# Sequence edits to a nanobody designed against Csm2

The target was the CRISPR system Cms protein Csm2 from Epsilonproteobacteria.

Target sequence: MIVLNLKEDKELLNETAKEWAEKIKRTKKTQVRNFYDKVLELEEKIKKEDFDDVLPFIKMLNSKVAYAVNRRVASREFQEMIESCIKQIDTKEKFNTFKLFFEAVIGFYKGE

Starting nanobody (VHH), numbered sequentially rather than by an antibody scheme: EVQLVESGGGLVQAGGSLRLSCVASGITLDNRFLAWYRQPPGNERDWVATIYGDITIYADSVKGRFTVSRDNAKNTLYLQMNSLEPEDTATYYCWDVRNWIWGQGTLVTVSS

Computed backbone of the complex, before any changes:
Amino acid sequence: MIVLNLKEDKELLNETAKEWAEKIKRTKKTQVRNFYDKVLELEEKIKKEDFDDVLPFIKMLNSKVAYAVNRRVASREFQEMIESCIKQIDTKEKFNTFKLFFEAVIGFYKGE
Amino acid sequence: EVQLVESGGGLVQAGGSLRLSCVASGITLDNRFLAWYRQPPGNERDWVATIYGDITIYADSVKGRFTVSRDNAKNTLYLQMNSLEPEDTATYYCWDVRNWIWGQGTLVTVSS
Repeated sequence: MIVLNLKEDKELLNETAKEWAEKIKRTKKTQVRNFYDKVLELEEKIKKEDFDDVLPFIKMLNSKVAYAVNRRVASREFQEMIESCIKQIDTKEKFNTFKLFFEAVIGFYKGE
Repeated sequence: EVQLVESGGGLVQAGGSLRLSCVASGITLDNRFLAWYRQPPGNERDWVATIYGDITIYADSVKGRFTVSRDNAKNTLYLQMNSLEPEDTATYYCWDVRNWIWGQGTLVTVSS
């Protein structure tokens, strides 16, 4: 289970991220990159807009990953990762922790 | 062309210190997620430290001994390594997740 709190999971950016990088290896690099790019776009919106106005677009990542899985360009493990994180995001701090986790996962990612 | 070039590695006695540098070209480092990773000989790459804005996060194995910092004027990421131990022996890489780019690495060898 992913816990978006660095004090509660001190391995979030290490062993936890490493485990999830292995779990999502069937999702192609291009799709992992596409979703990371979406996270970066949301980060920029959070800097310029009220967080509560951006939150619905953060939640929209769930529908985007479901669509990618239905098209067989992303794995169910990747959907599980995204959805598990998104349900916890109710503050700017949690979004930032999610971004850090995702970046750490990418750092361990060895898929194609 | 985006490049990251690490330097500052070398041979050092246990208990010693080194400062690694990662000079970026083709991008600016400010406000980016940047990380140090290391690959011990014959082992997989391990996360060491991350910097994002004012946030710095360290692996437990290096916490209190290593410090990551950034000099935006010089477009350079640093890793200050103190109290080095033989298990710190590795090739150290800087990482820019946004461009999915690694540097070439700089070898650190810590003798007992």

All structures and all effects of edits were inferred from computer predictions, not measured.

## Trial 1. Position 97

The first edit was V to L at position 97, in the binder's CDR3, where valine packed against target Y36, E103 and I106. The calculation disfavored it, and the starting design remained the incumbent. The variant could not be placed reliably on the target. Leucine reaches farther than valine, so the site may have lacked room for it.

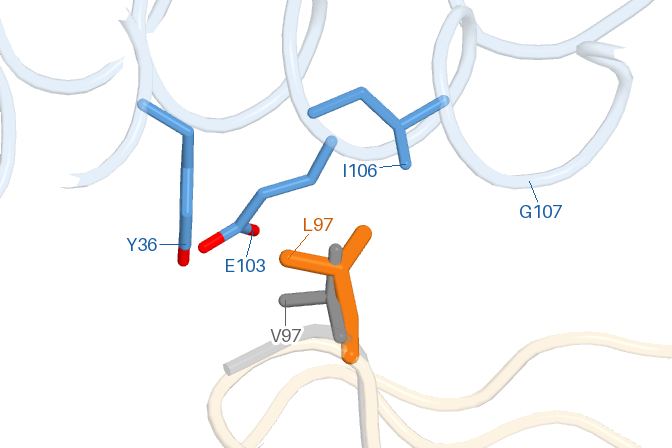
V to L at binder position 97 near target Y36, E103, I106 and G107, with the old side chain in gray, the new one in orange and target residues in blue. The close-ups each come from a single predicted structure, whose polar contacts are dashed; the text counts only contacts that most of the models share.

## Trial 2. Positions 52 and 100

This trial combined Y to H at position 52, in CDR2, with W to F at position 100, in CDR3. Binder Y52 rested on target L100, while W100 lay across target K29, V32, R33 and I106. Computed binding went down, and neither edit was kept. No dependable pose emerged. Both new rings were smaller and may have covered less of the target, but their effects could not be separated.

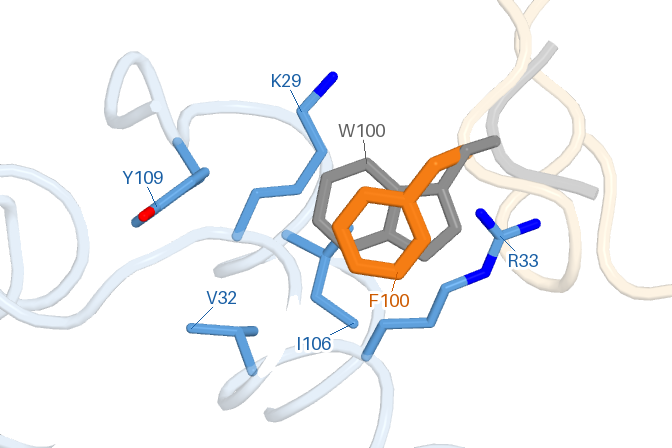
W to F at binder position 100, with target K29, V32, R33, I106 and Y109.

## Trial 3. Position 97

The edit was V to A at position 97, again replacing the valine that touched target Y36, E103 and I106. The variant came out far ahead in the prediction and became the incumbent.

A97 packed only against target E103, but neighboring contacts shifted. Binder Y52 now formed a hydrogen bond with target E43, and W100 also reached target Y109. Together with the leucine result, this suggested a tight site where a small side chain let the rest of the binder settle more favorably.

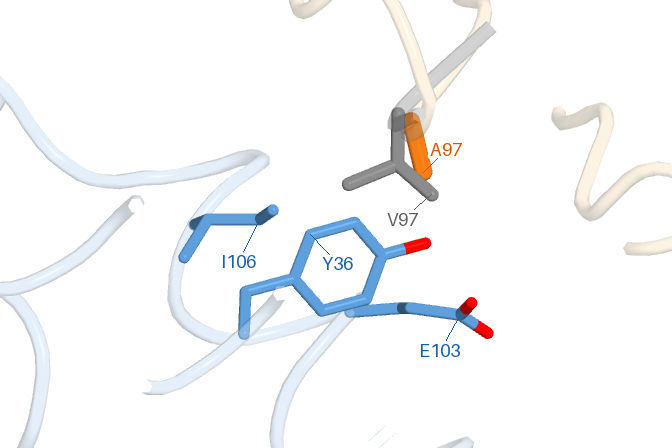
V to A at binder position 97, with target Y36, E103 and I106.

## Trial 4. Positions 57 and 100

The edits were I to Y at position 57, in CDR2, and W to M at position 100. Binder I57 contacted target L13, and W100 covered target K29, V32, R33, I106 and Y109. The pair was predicted to be harmful and was dropped.

Y57 touched target L13 and N14, while binder W47 lost its contact with N14. M100 retained target K29, I106 and Y109 but gave up V32 and R33. A narrow, flexible methionine probably replaced the broad indole ring poorly, although the edit was not tested alone.

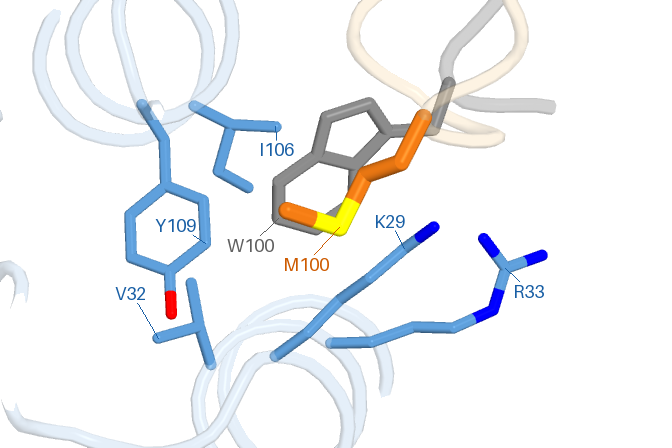
W to M at binder position 100, with target K29, V32, R33, I106 and Y109.

## Trial 5. Positions 52 and 100

Y to R at position 52 was paired with W to E at position 100. These replaced the binder's hydrogen-bond partner for target E43 and the ring spanning target K29, V32, R33, I106 and Y109. The variant was far inferior by the score, so the incumbent stood.

Its placement was uncertain. Each new charge had an opposite charge nearby on the target, but glutamate offered little nonpolar surface for target V32 and I106. That loss was a plausible cause, though the arginine may also have contributed.

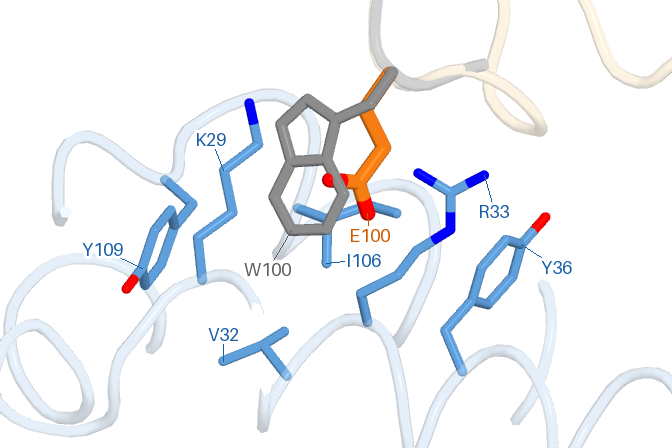
W to E at binder position 100, laid onto the earlier design's pose, with target K29, V32, R33, Y36, I106 and Y109.

## Trial 6. Positions 97 and 99

Two CDR3 edits were made, A to V at position 97 and N to W at position 99. Binder A97 sat against target E103, and N99 only grazed target R33. Computed binding fell sharply, and both were discarded. The prediction gave no trustworthy arrangement of the chains. Restoring valine reversed the edit of trial 3, which could account for much of the decline and left the effect of W99 unknown.

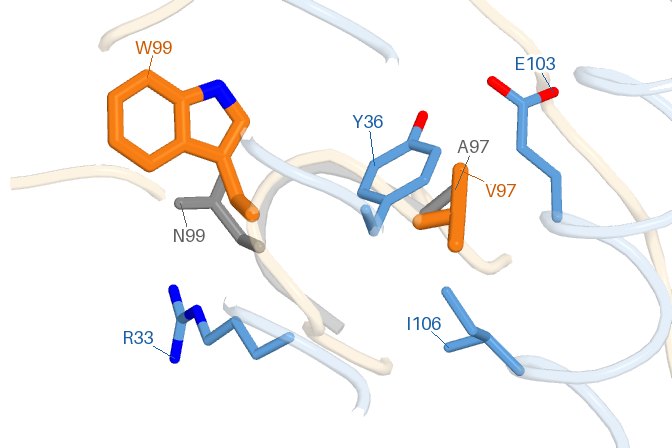
A to V at binder position 97 and N to W at position 99, with target R33, Y36, E103 and I106.

## Trial 7. Positions 33 and 52

The edits were F to L at position 33, in CDR1, and Y to F at position 52. Binder F33 packed against target L100 and E103, and Y52 was hydrogen-bonded to target E43. The calculation strongly disfavored the pair, leaving the incumbent in place.

L33 kept the same partners, whereas F52 merely brushed target E43 and K99. Phenylalanine lacks the tyrosine hydroxyl, so the lost hydrogen bond was the most visible difference. A cost from the smaller residue at position 33 could not be excluded.

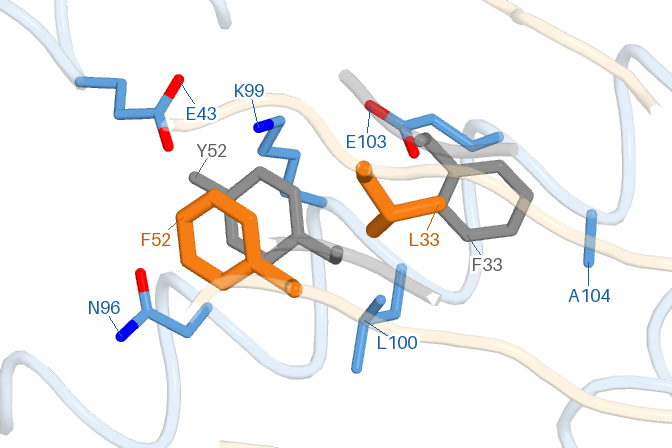
F to L at binder position 33 and Y to F at position 52, with target E43, N96, K99, L100, E103 and A104.

## Trial 8. Positions 33 and 95

F to L at position 33 was next combined with W to G at position 95, in CDR3. Binder F33 touched target L100 and E103, and W95 lay on target I106 and G107. This variant came out far behind and was not retained. No reliable complex was predicted. Target G107 has no side chain, which lets a flat ring lie close to the helix, and removing that ring probably left a gap. The leucine's share of the loss was unresolved.

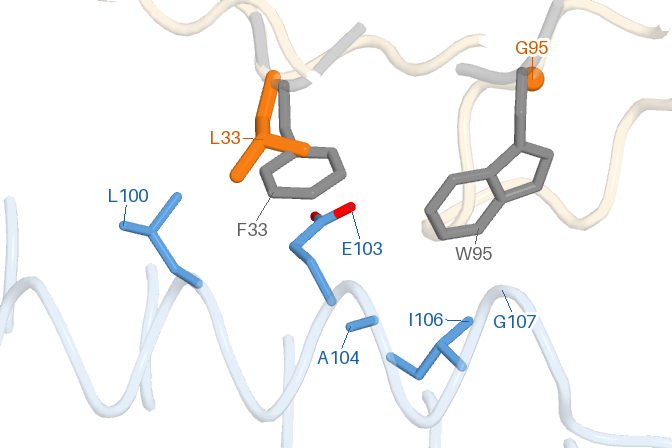
F to L at binder position 33 and W to G at position 95, with target L100, E103, A104, I106 and G107.

## Trial 9. Positions 57 and 98

This trial made I to T at position 57 and R to S at position 98, in CDR3. Binder I57 packed against target L13, while R98 made only slight contact with target Y36. The edits were predicted to be very harmful, and the incumbent was unchanged.

T57 scarcely reached target L13, and S98 only skimmed target R33 and Y36. The more polar threonine likely suited a leucine partner less well, but these small contact changes did not explain so large a drop.

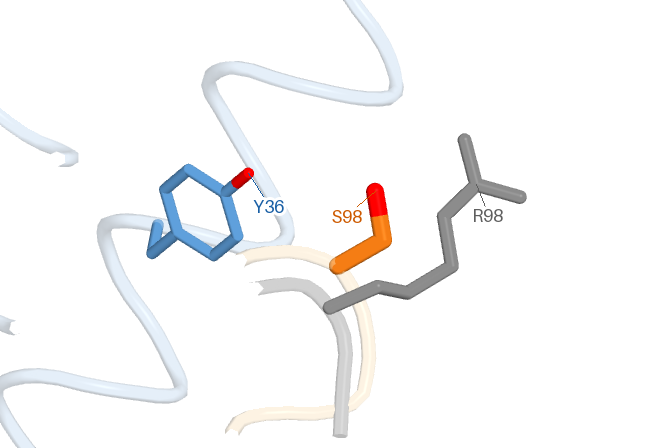
R to S at binder position 98, with target Y36.

## Trial 10. Positions 52 and 57

Both edits fell in CDR2: Y to S at position 52 and I to Y at position 57. The old residues supplied the hydrogen bond to target E43 and the packing against target L13, respectively. Computed binding stayed about level, and the incumbent was kept.

S52 hardly touched target L100, but Y57 spread over target L6, L13 and L100. Binder R45 also gained a hydrogen bond to the backbone of target G107. These gains may have offset the lost bond to E43, which evidently was not indispensable in the prediction.

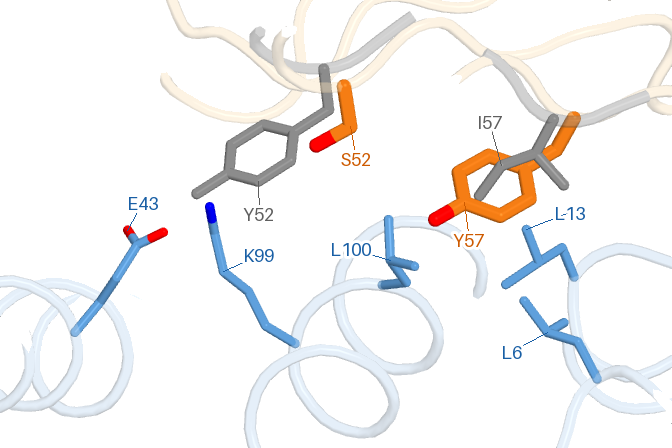
Y to S at binder position 52 and I to Y at position 57, with target L6, L13, E43, K99 and L100.

## Trial 11. Positions 52 and 95

Y to R at position 52 was tested with W to V at position 95. Binder Y52 bonded to target E43, and W95 covered target I106 and G107. The result was far inferior by the score, and neither edit was carried forward. The binder had no well-defined pose. As in trial 8, losing the large ring at position 95 was a likely contributor, though the second edit prevented firm attribution.

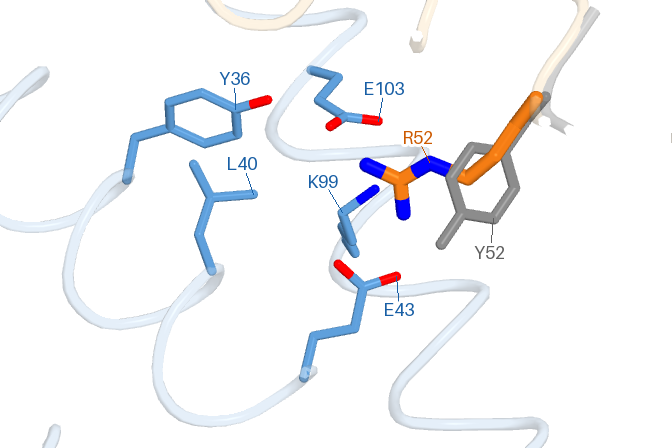
Y to R at binder position 52, laid onto the earlier design's pose, with target Y36, L40, E43, K99 and E103.

## Trial 12. Positions 52 and 97

Y to R at position 52 was then joined by A to Y at position 97, replacing binder residues that contacted target E43 and E103, respectively. The calculation heavily disfavored the variant, and the incumbent stayed. Docking was again uncertain. Tyrosine probably crowded a site where even valine had done worse than alanine. Because R52 had always accompanied another disruptive-looking edit, its own effect remained unclear.

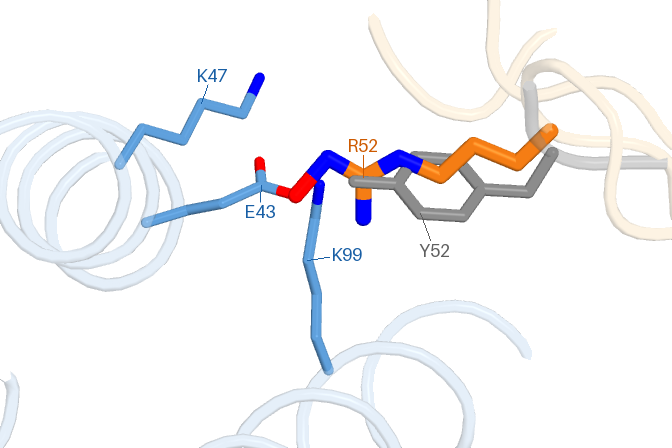
Y to R at binder position 52, with target E43, K47 and K99.

## Trial 13. Positions 33 and 52

The edits were F to D at position 33 and Y to K at position 52. Binder F33 rested on target L100 and E103, and Y52 held the hydrogen bond to target E43. Computed binding rose greatly, and this variant became the incumbent.

D33 formed a salt bridge with target K99 and still packed against E103. K52 formed a salt bridge with target E43 and packed against N96 and L100, while binder A97 gained contact with target Y36. Each new charge also lay near a like charge, D33 by target E103 and K52 by target K99. The two bridges apparently outweighed that repulsion, suggesting that this mixed-charge patch suited a complementary pair. Neither edit could be credited alone.

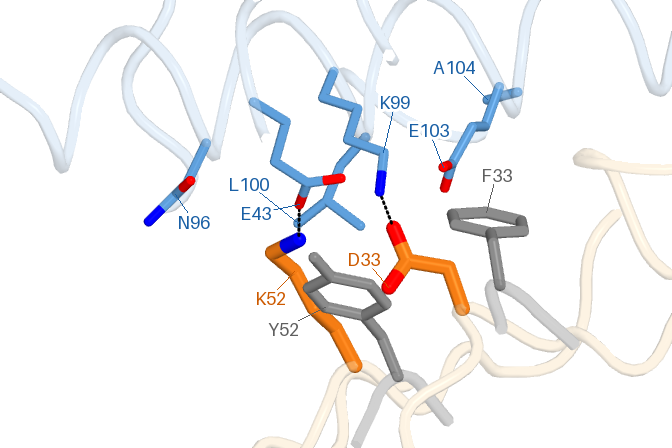
F to D at binder position 33 and Y to K at position 52, with target E43, N96, K99, L100, E103 and A104.

## Trial 14. Positions 57 and 100

I to V at position 57 was combined with W to M at position 100. Binder I57 now touched target L6 and L13, and W100 still covered target K29, V32, R33, I106 and Y109. The variant came out behind in the prediction and was set aside.

V57 kept the same partners, but M100 lost target V32 and Y109. Binder Y37 lost target G107 and A97 lost target Y36, although binder D60 gained a contact with target K10. As in trial 4, methionine's narrower coverage was a likely, though not isolated, cause.

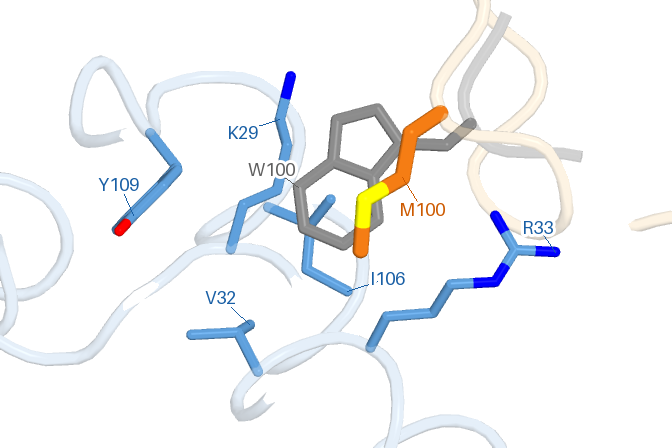
W to M at binder position 100, with target K29, V32, R33, I106 and Y109.

## Trial 15. Positions 33 and 98

The edits were D to N at position 33 and R to T at position 98. Binder D33 bridged to target K99 and lay against E103. Binder R98 packed on target L40 and made a backbone hydrogen bond with target R33. Computed binding went down steeply, so the incumbent was retained.

N33 formed a hydrogen bond with target E103 but no salt bridge, and T98 only brushed target R33, Y36 and L40. The unedited binder K52 also lost its bridge to target E43 and its contact with N96. This suggested that D33 and K52 worked together, although shortening residue 98 could also have shifted the interface.

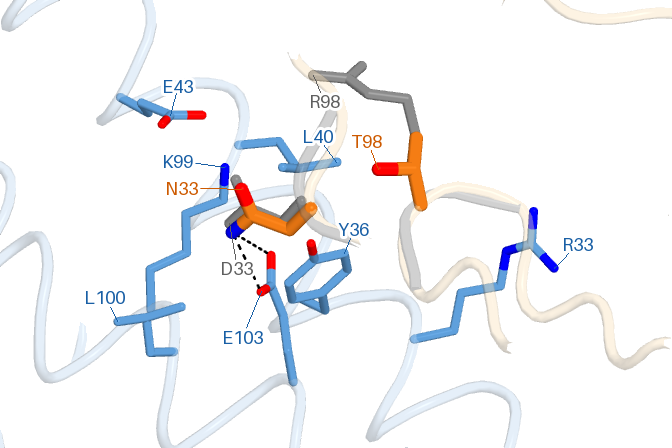
D to N at binder position 33 and R to T at position 98, with target R33, Y36, L40, E43, K99, L100 and E103.

## Trial 16. Positions 32 and 57

This trial paired R to N at position 32, in CDR1, with I to Y at position 57. Binder R32 had no consistent target contact, and I57 packed against target L6 and L13. The calculation favored the pair, which became the incumbent.

N32 likewise made no lasting contact. Y57 packed against target L6 and L100, and binder R45 gained a backbone hydrogen bond with target K18. The ring may have usefully linked two target leucines, but Y57 had also appeared in disfavored and neutral pairs, and an indirect effect of N32 was possible.

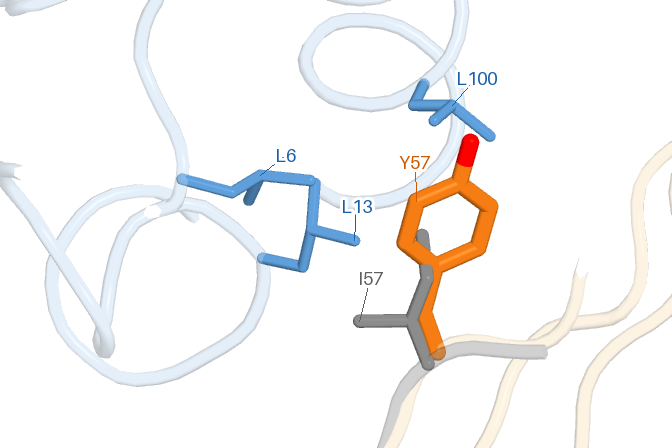
I to Y at binder position 57, with target L6, L13 and L100.

## The resulting design

The trial 16 variant was the best overall. It carried N32, D33, K52, Y57 and A97, had a confidently predicted interface, and was far superior to the start by the score.

Final sequence: EVQLVESGGGLVQAGGSLRLSCVASGITLDNNDLAWYRQPPGNERDWVATIKGDITYYADSVKGRFTVSRDNAKNTLYLQMNSLEPEDTATYYCWDARNWIWGQGTLVTVSS

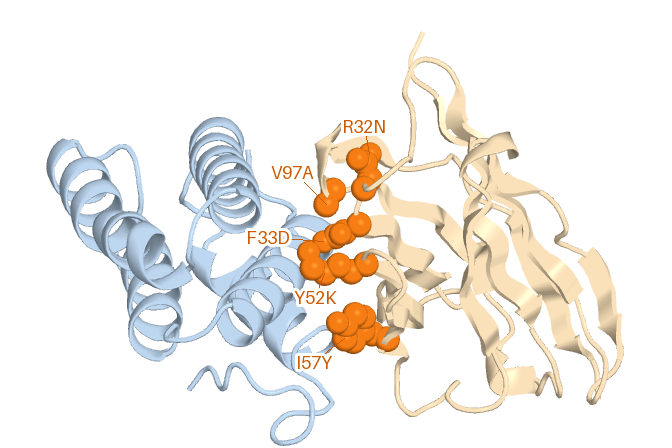
The final complex, with the target in pale blue, the binder in pale orange and the side chains that differ from the start as orange spheres.

## What the predictions favored against this target

The clearest preference was for a small residue at binder position 97, beside target Y36 and E103. Alanine outperformed valine, and variants with leucine or tyrosine were disfavored. The other large gain came from binder D33 and K52 together, facing target K99 and E43 with opposite charges.

The predictions also favored keeping broad aromatic rings at binder W95, over target I106 and G107, and W100, over target K29, V32, R33, I106 and Y109. A long side chain at binder position 98, near target L40, and a large, mostly nonpolar one at position 57, among target L6, L13 and L100, also appeared suitable. All of these inferences rested on paired edits. Framework residues completed the modelled interface but were never varied: binder Y37, W47 and W102 packed around target G107 and F108, and binder D46 formed a salt bridge with target K18.

By these predictions, the changes to avoid were adding bulk at binder position 97, replacing W95 or W100 with smaller residues, shortening R98, and breaking up the D33 and K52 pair.